# Reading the tryptophan face of a CHAP domain with a nanobody

The most distinctive feature of this site is a tryptophan in one of the target's strands, next to a glycine and close to several greasy side chains. The target is a CHAP domain-containing protein from Clostridium botulinum, and the binder is a nanobody. CHAP domains are often found in enzymes that cut bacterial cell walls. Everything below, structures and outcomes alike, is computed by a structural model: plausible, but not verified by measurement.

Target sequence: MNKRRGLIQYRNGENEKPKVDDLLVFTDTEFGHVVIVTEVGDDYIEVIQQNMGSSSRDKFTLKYKNKKYFIGGKRSPAGWLRKANYN

Starting nanobody: QVQLVESGGGLVQAGDSLRLACAASGITVSDYDMGWFRQAPGKEREYIARIFSFLGITYYADSVKGRYTISRDNAKNTAYLQMNSLKPEDTANYYCAATTPLNLNYRPSSFDYWGQGTQVTVSS

Predicted structure:
């Protein structure tokens, strides 16, 4: 795993829009997990996850309200991680 | 060398409160997920609480939700477990544990570092 300072943390429901390659982090149950954003649409997010030797796609809602972005639907992530760009 | 050292256990009466501390060295607690487990005699180790490096989010098992609070003090490099409204069934050896942020599994085998444990005994 790369150093922590190479990953920027974003909270769900704040002003940063999720991007392709962000990692959505779920912490709402004892079965926490991470999925990779593969597509960002106007009102949806598509992801891919690895489960026991297979992969699956899943889809979440994306809402923009009061200058804030919310990923939701069947589950809501706590937020997402993004690799920092070194300028 | 990573070390986690628990303290604050003891014998208390039902309804009392205790605060456990987990002093860490060799890691920075804010860079890790810190967890608390407990084990009563003859039972498997139970996952009870976690504070995630990610955004400081907390998780609690149903058995302790509303009564226990996990926290950390980064200046002291220490995690805490505040235990309120203690019951005899909370009697157990309590362990602090640490794992890397992307290792989100709750199982004991998924935690990299463990303390020695501190005993909490709650009498009726």
């Amino acid at each position: 795993m790369n150093k922590r300072r190479g990953l920027i943390q974003y909270r769900n429901g704040e002003n940063e829009k999720p991007k392709v390659d962000d990692l959505l982090v779920f912490t709402d149950t004892e079965f926490g997990h991470v999925v990779i954003v593969t597509e960002v649409g106007d009102d949806y997010i598509e992801v891919i996850q690895q489960n026991m030797g297979s992969s699956s796609r899943d889809k979440f809602t994306l809402k923009y309200k009061n200058k804030k972005y919310f990923i939701g639907g069947k589950r809501s992530p706590a937020g997402w991680l993004r690799k920092a760009n070194y300028n | 060398q990573v070390q986690l050292v628990e303290s604050g256990g003891g014998l208390v009466q039902a309804g009392d409160s205790l605060r456990l501390a987990c002093a860490a060295s060799g890691i920075t607690v804010s860079d890790y997920d810190m967890g608390w487990f407990r084990q009563a005699p003859g039972k498997e180790r139970e996952y009870i609480a976690r504070i995630f490096s990610f955004l400081g989010i907390t998780y609690y098992a149903d058995s302790v939700k509303g009564r226990y609070t996990i926290s950390r003090d980064n200046a002291k490099n220490t995690a805490y477990l505040q235990m309120n409204s203690l019951k005899p069934e909370d009697t157990a050896n309590y362990y602090c544990a640490a794992t890397t942020p992307l290792n989100l599994n709750y199982r004991p085998s998924s935690f990299d570092y463990w303390g020695q444990g501190t005993q909490v005994t709650v009498s009726s």

Both chains are numbered sequentially, so nanobody positions don't follow an antibody scheme. The tryptophan is the target's W80. In the starting model, F54 in the nanobody's CDR2 sits against it and against the target's Q9, V25, A78, G79 and L81. Next door, L55 uses its backbone to hydrogen-bond with Q9 and R11. I57 touches A78, while F52 and Y59 reach the target loop around T27, T29 and E30, where framework residue Y47 also meets E30. From CDR3, L102 rests on L81, L104 on G32 and H33, and Y106 on E30 and F31.

## The tip of CDR2

Round 1 is S53P, in CDR2 beside F54. S53P — predicted call: much worse. The incumbent stays. S53 makes only slight contact with the target's Q9, and the model can't place P53 reliably. So little contact is at stake that it doesn't explain the size of the drop; proline's stiffness may disturb the loop.

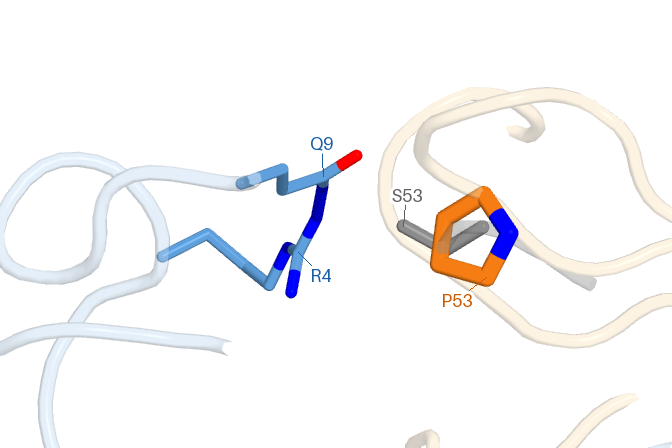
S53P, with the variant laid onto the earlier design's pose: old side chain gray, new one orange, target residues R4 and Q9 blue. Throughout, dashed lines are the polar contacts of just the one model drawn; the discussion ignores those that don't recur across predictions.

Round 2 moves to F54I. Checked in silico, it looks like a large binder downgrade, and the incumbent stays. F54 fills a patch made by the target's Q9, V25, A78, G79, W80 and L81. Isoleucine is greasy too, but smaller and not aromatic, which probably leaves that patch poorly filled. The model finds no dependable placement for it.

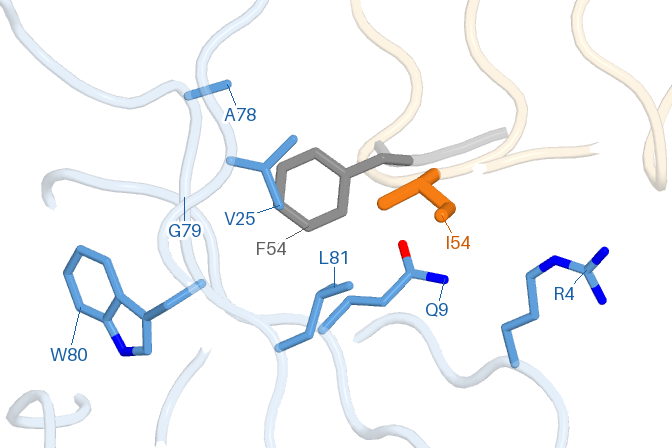
F54I, with target residues R4, Q9, V25, A78, G79, W80 and L81.

Round 3 pairs F54V with Y106N in CDR3. Under this double variant, interaction with the target is predicted to be strongly disfavoured, so neither swap is kept. V54 is smaller still than isoleucine, and N106 replaces an aromatic ring that lies on the target's E30 and F31. Lost aromatic surface is a likely factor, but the pair can't tell us how much each swap costs.

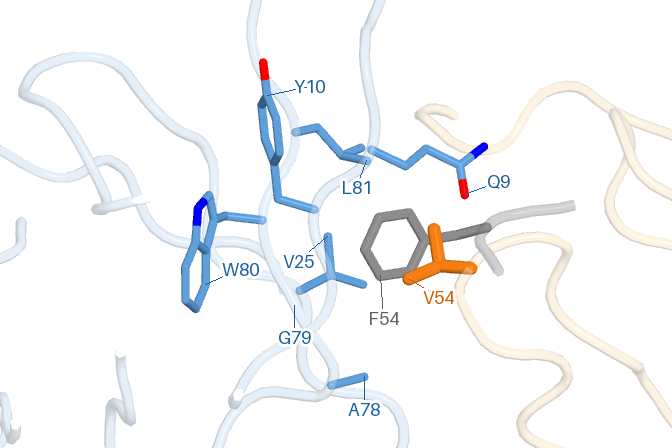
F54V, with target residues Q9, Y10, V25, A78, G79, W80 and L81.

## CDR3 and CDR2 along the strands

Round 4 tries P101S in CDR3. If P101S is made, binding to the target is likely to be poorer, and the incumbent stays. P101 only grazes the target's M1, and S101 has no settled position in the model. The contacts don't account for the loss.

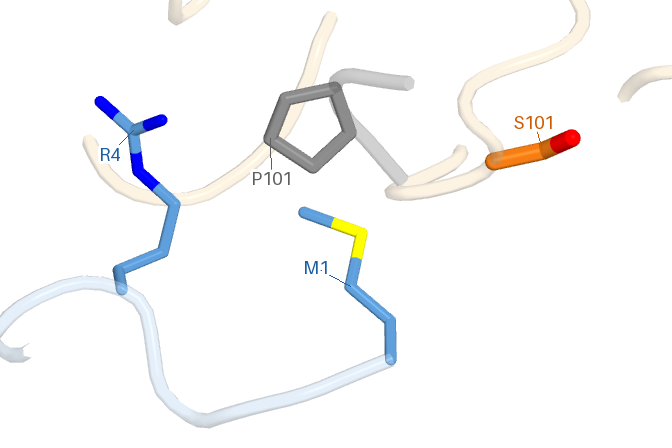
P101S, with the variant laid onto the earlier design's pose and target residues M1 and R4.

Round 5 returns to the tryptophan patch with F54Y. F54Y — predicted call: much worse. The incumbent keeps its phenylalanine. Tyrosine preserves the ring and adds only a hydroxyl, yet the model loses a trustworthy pose. The likely reason is polarity: that hydroxyl has to sit among mostly greasy neighbours such as V25, A78, W80 and L81.

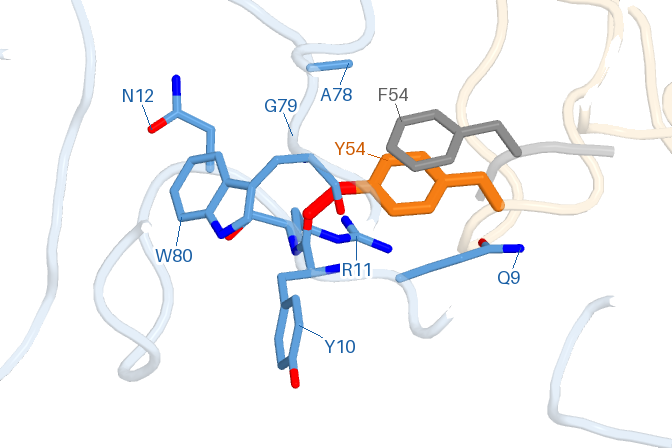
F54Y, with target residues Q9, Y10, R11, N12, A78, G79 and W80.

Round 6 combines T100I and L102W, both in CDR3. Checked in silico, the pair looks like a binder downgrade and is dropped. T100 hardly meets the target's M1, while L102 rests on L81. Tryptophan is much bulkier than leucine and may not fit there, but the two swaps are not separated, and neither new side chain is placed with confidence.

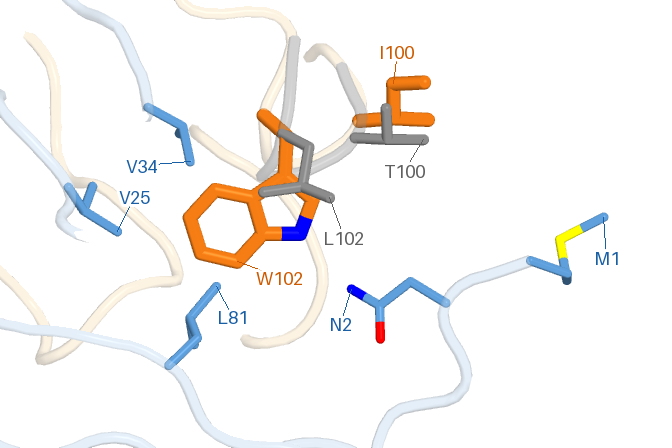
L102W and T100I, with target residues M1, N2, V25, V34 and L81.

Round 7 joins L55Y in CDR2 to Y106P in CDR3. Under this variant, interaction with the target is predicted to be favoured, and both swaps are carried forward. L55 had held Q9 and R11 through its backbone; Y55 now adds a side-chain hydrogen bond to the backbone of Q9 and lies on Q9 and R11. P106 leaves E30 and F31 and meets H33 instead.

The whole pose shifts as well. The nanobody's D31 gains a backbone hydrogen bond to the target's R5, Y47 hydrogen-bonds to the backbone of E30, and F52 reaches G32. In exchange, F54 lets go of W80, I57 of A78 and L104 of G32. Tyrosine's polar hydroxyl plausibly helps, but this round can't divide the gain between the swaps.

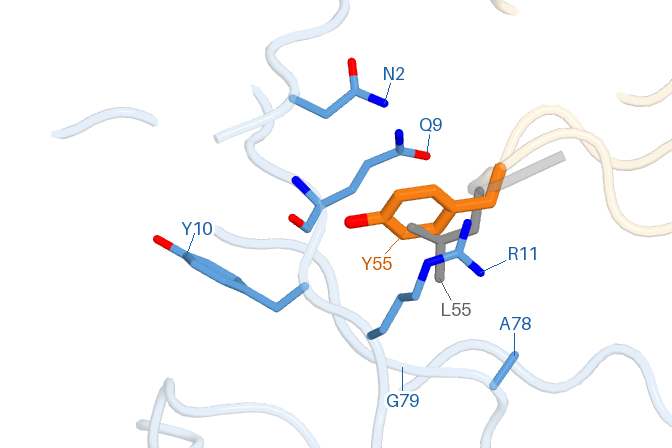
L55Y, with target residues N2, Q9, Y10, R11, A78 and G79.

## The T27–G32 loop and CDR3

Round 8 is Y59Q, at the CDR2 position facing the target's loop. If Y59Q is made, binding to the target is likely to be much poorer, and the incumbent stays. Y59 lies against T29 and E30. Glutamine gives up a broad ring for a polar chain, which probably offers this loop too little greasy surface; the model can't settle where it goes.

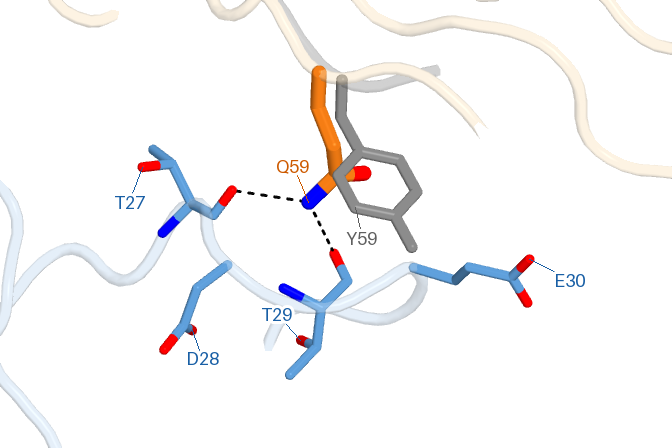
Y59Q, with target residues T27, D28, T29 and E30.

Round 9 pairs F52T in CDR2 with P106Q in CDR3. F52T with P106Q — predicted call: much worse. Both are discarded. F52 covers the target's T27 and G32, and P106 touches H33. Both swaps replace nonpolar side chains with polar ones, a plausible shared cause, though their separate costs are unknown and the new contacts can't be read.

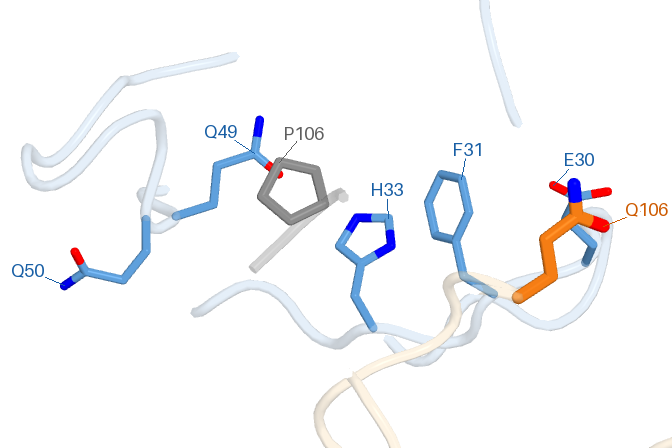
P106Q, with the variant laid onto the earlier design's pose and target residues E30, F31, H33, Q49 and Q50.

Round 10 comes back to the loop with Y59I. Checked in silico, it looks like a binder upgrade, and I59 joins the incumbent. The contacts move from T29 and E30 to T27 and F31. A fully nonpolar side chain probably suits the greasy ring of F31 better than it would the charged E30.

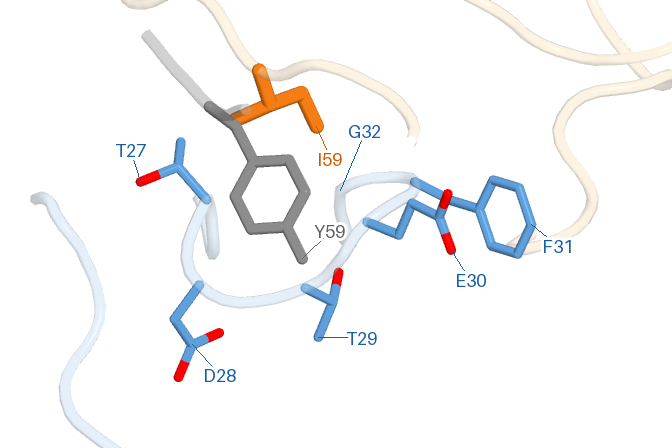
Y59I, with target residues T27, D28, T29, E30, F31 and G32.

Round 11 tries L102F and R107M together in CDR3. Under this variant, interaction with the target is predicted to be strongly disfavoured, so the incumbent is unchanged. Since the pose shift, L102 has rested on the target's L7 and L23; F102 keeps both and adds L81. R107 loses only a faint touch on M52, while Y47 loses its packing against E30. These changes don't clearly explain so large a drop, or say which swap causes it.

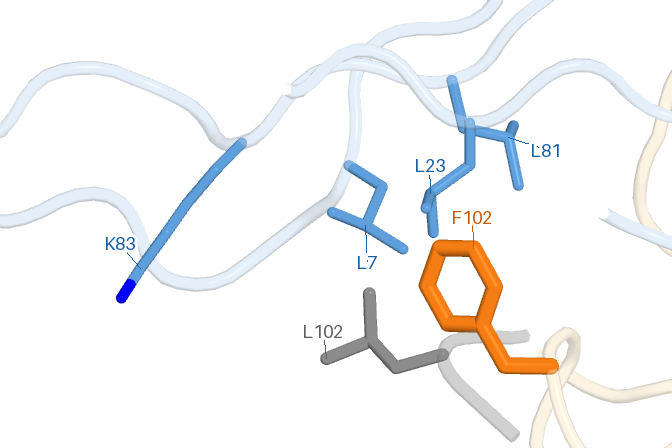
L102F, with target residues L7, L23, L81 and K83.

Round 12 is I59W. If I59W is made, binding to the target is likely to be comparable, and the incumbent keeps isoleucine. W59 turns back to T29 and E30, leaving T27 and F31. Both side chains are large and mostly nonpolar, which may be why the model rates them alike despite their different partners.

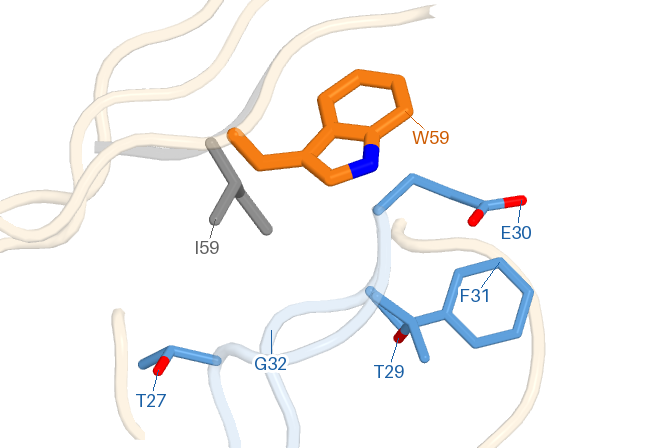
I59W, with target residues T27, T29, E30, F31 and G32.

## CDR2 across Q9 and T27

Round 13 tests Y55L, which restores the starting residue at that position alone. Y55L — predicted call: much worse. Y55 stays. It bonds to Q9 through both its backbone and its side chain, and also covers R11. Leucine has no polar group to replace the side-chain bond, a likely part of the loss, and its own pose is unreliable. This supports tyrosine's value in the present incumbent, though not necessarily its exact share of the gain in round 7.

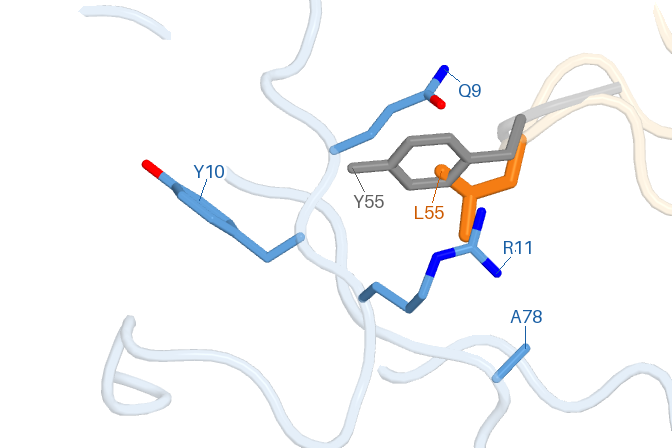
Y55L, with target residues Q9, Y10, R11 and A78.

Round 14 is F54D. Checked in silico, it looks like a large binder downgrade, and the incumbent stays. In the shifted pose F54 touches the target's Q9, Y10, V25, A78, G79 and L81. A negative charge is likely to be costly among V25, A78 and L81, and the model offers no credible placement for it.

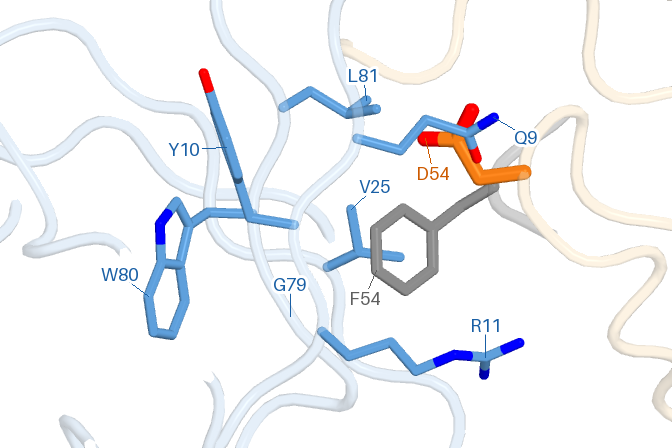
F54D, with the variant laid onto the earlier design's pose and target residues Q9, Y10, R11, V25, G79, W80 and L81.

Round 15 is I57S. Under this variant, interaction with the target is predicted to be disfavoured, so I57 remains. S57 still touches T27, as I57 does, and S53 even gains a backbone hydrogen bond to Q9. Serine is smaller and more polar, so it probably covers less greasy surface, and the added bond doesn't make up for that.

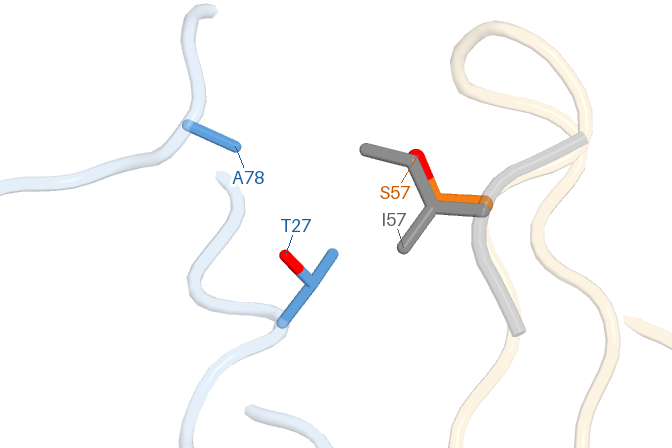
I57S, with target residues T27 and A78.

Round 16 pairs Y55L with L104P in CDR3. If both are made, binding to the target is likely to be much poorer, and neither is kept. L55 retains its backbone bond to Q9 and its packing on Q9 and R11, but the side-chain bond is gone. L104 has been lying on V34, I36 and Q50; P104 merely grazes H33, V34 and Q50. I59 gains contact with E30. The missing polar bond and the thinner CDR3 contact both plausibly hurt, in unknown proportion.

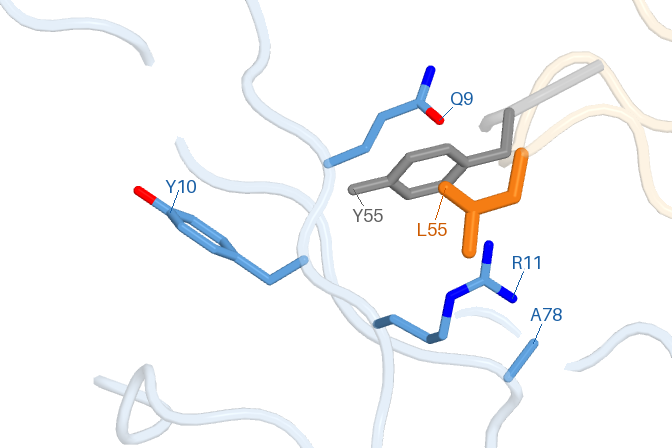
Y55L, with target residues Q9, Y10, R11 and A78.

## The final design

The overall best is the incumbent from round 10: the starting nanobody with L55Y, Y106P and Y59I. It is predicted to bind far better than the start, with moderate confidence in its modelled interface.

Final nanobody: QVQLVESGGGLVQAGDSLRLACAASGITVSDYDMGWFRQAPGKEREYIARIFSFYGITIYADSVKGRYTISRDNAKNTAYLQMNSLKPEDTANYYCAATTPLNLNPRPSSFDYWGQGTQVTVSS

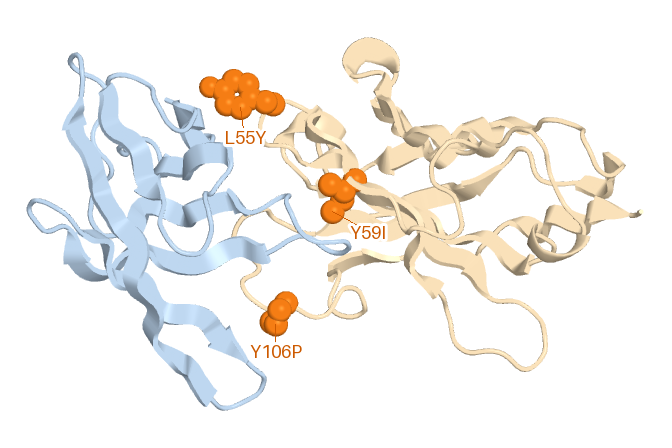
The whole final complex, with the target pale blue, the binder pale orange, and the side chains that differ from the start shown as orange spheres.

## What this target wants from a binder

The predictions favor a CDR2-led interface. Position 54 wants phenylalanine: smaller greasy residues, tyrosine and aspartate are all predicted to cost a great deal. Beside it, position 55 favors tyrosine, which can both cover Q9 and R11 and hydrogen-bond to Q9's backbone.

Facing the T27–G32 loop, position 59 favors a large, mostly nonpolar side chain. Isoleucine is predicted to beat tyrosine, tryptophan matches isoleucine, and glutamine does badly. Position 57 favors isoleucine over serine, and position 53 is best kept free of proline.

In CDR3, keeping P101 is favored over serine, for reasons the contacts don't show. The case for leucine at 102 and 104, phenylalanine at 52 and proline at 106 is softer, because each was tested only alongside another swap. The overall advice is to keep greasy side chains against the strands, add polar groups where they can pair with the target's backbone, and avoid charge in the pocket that F54 fills.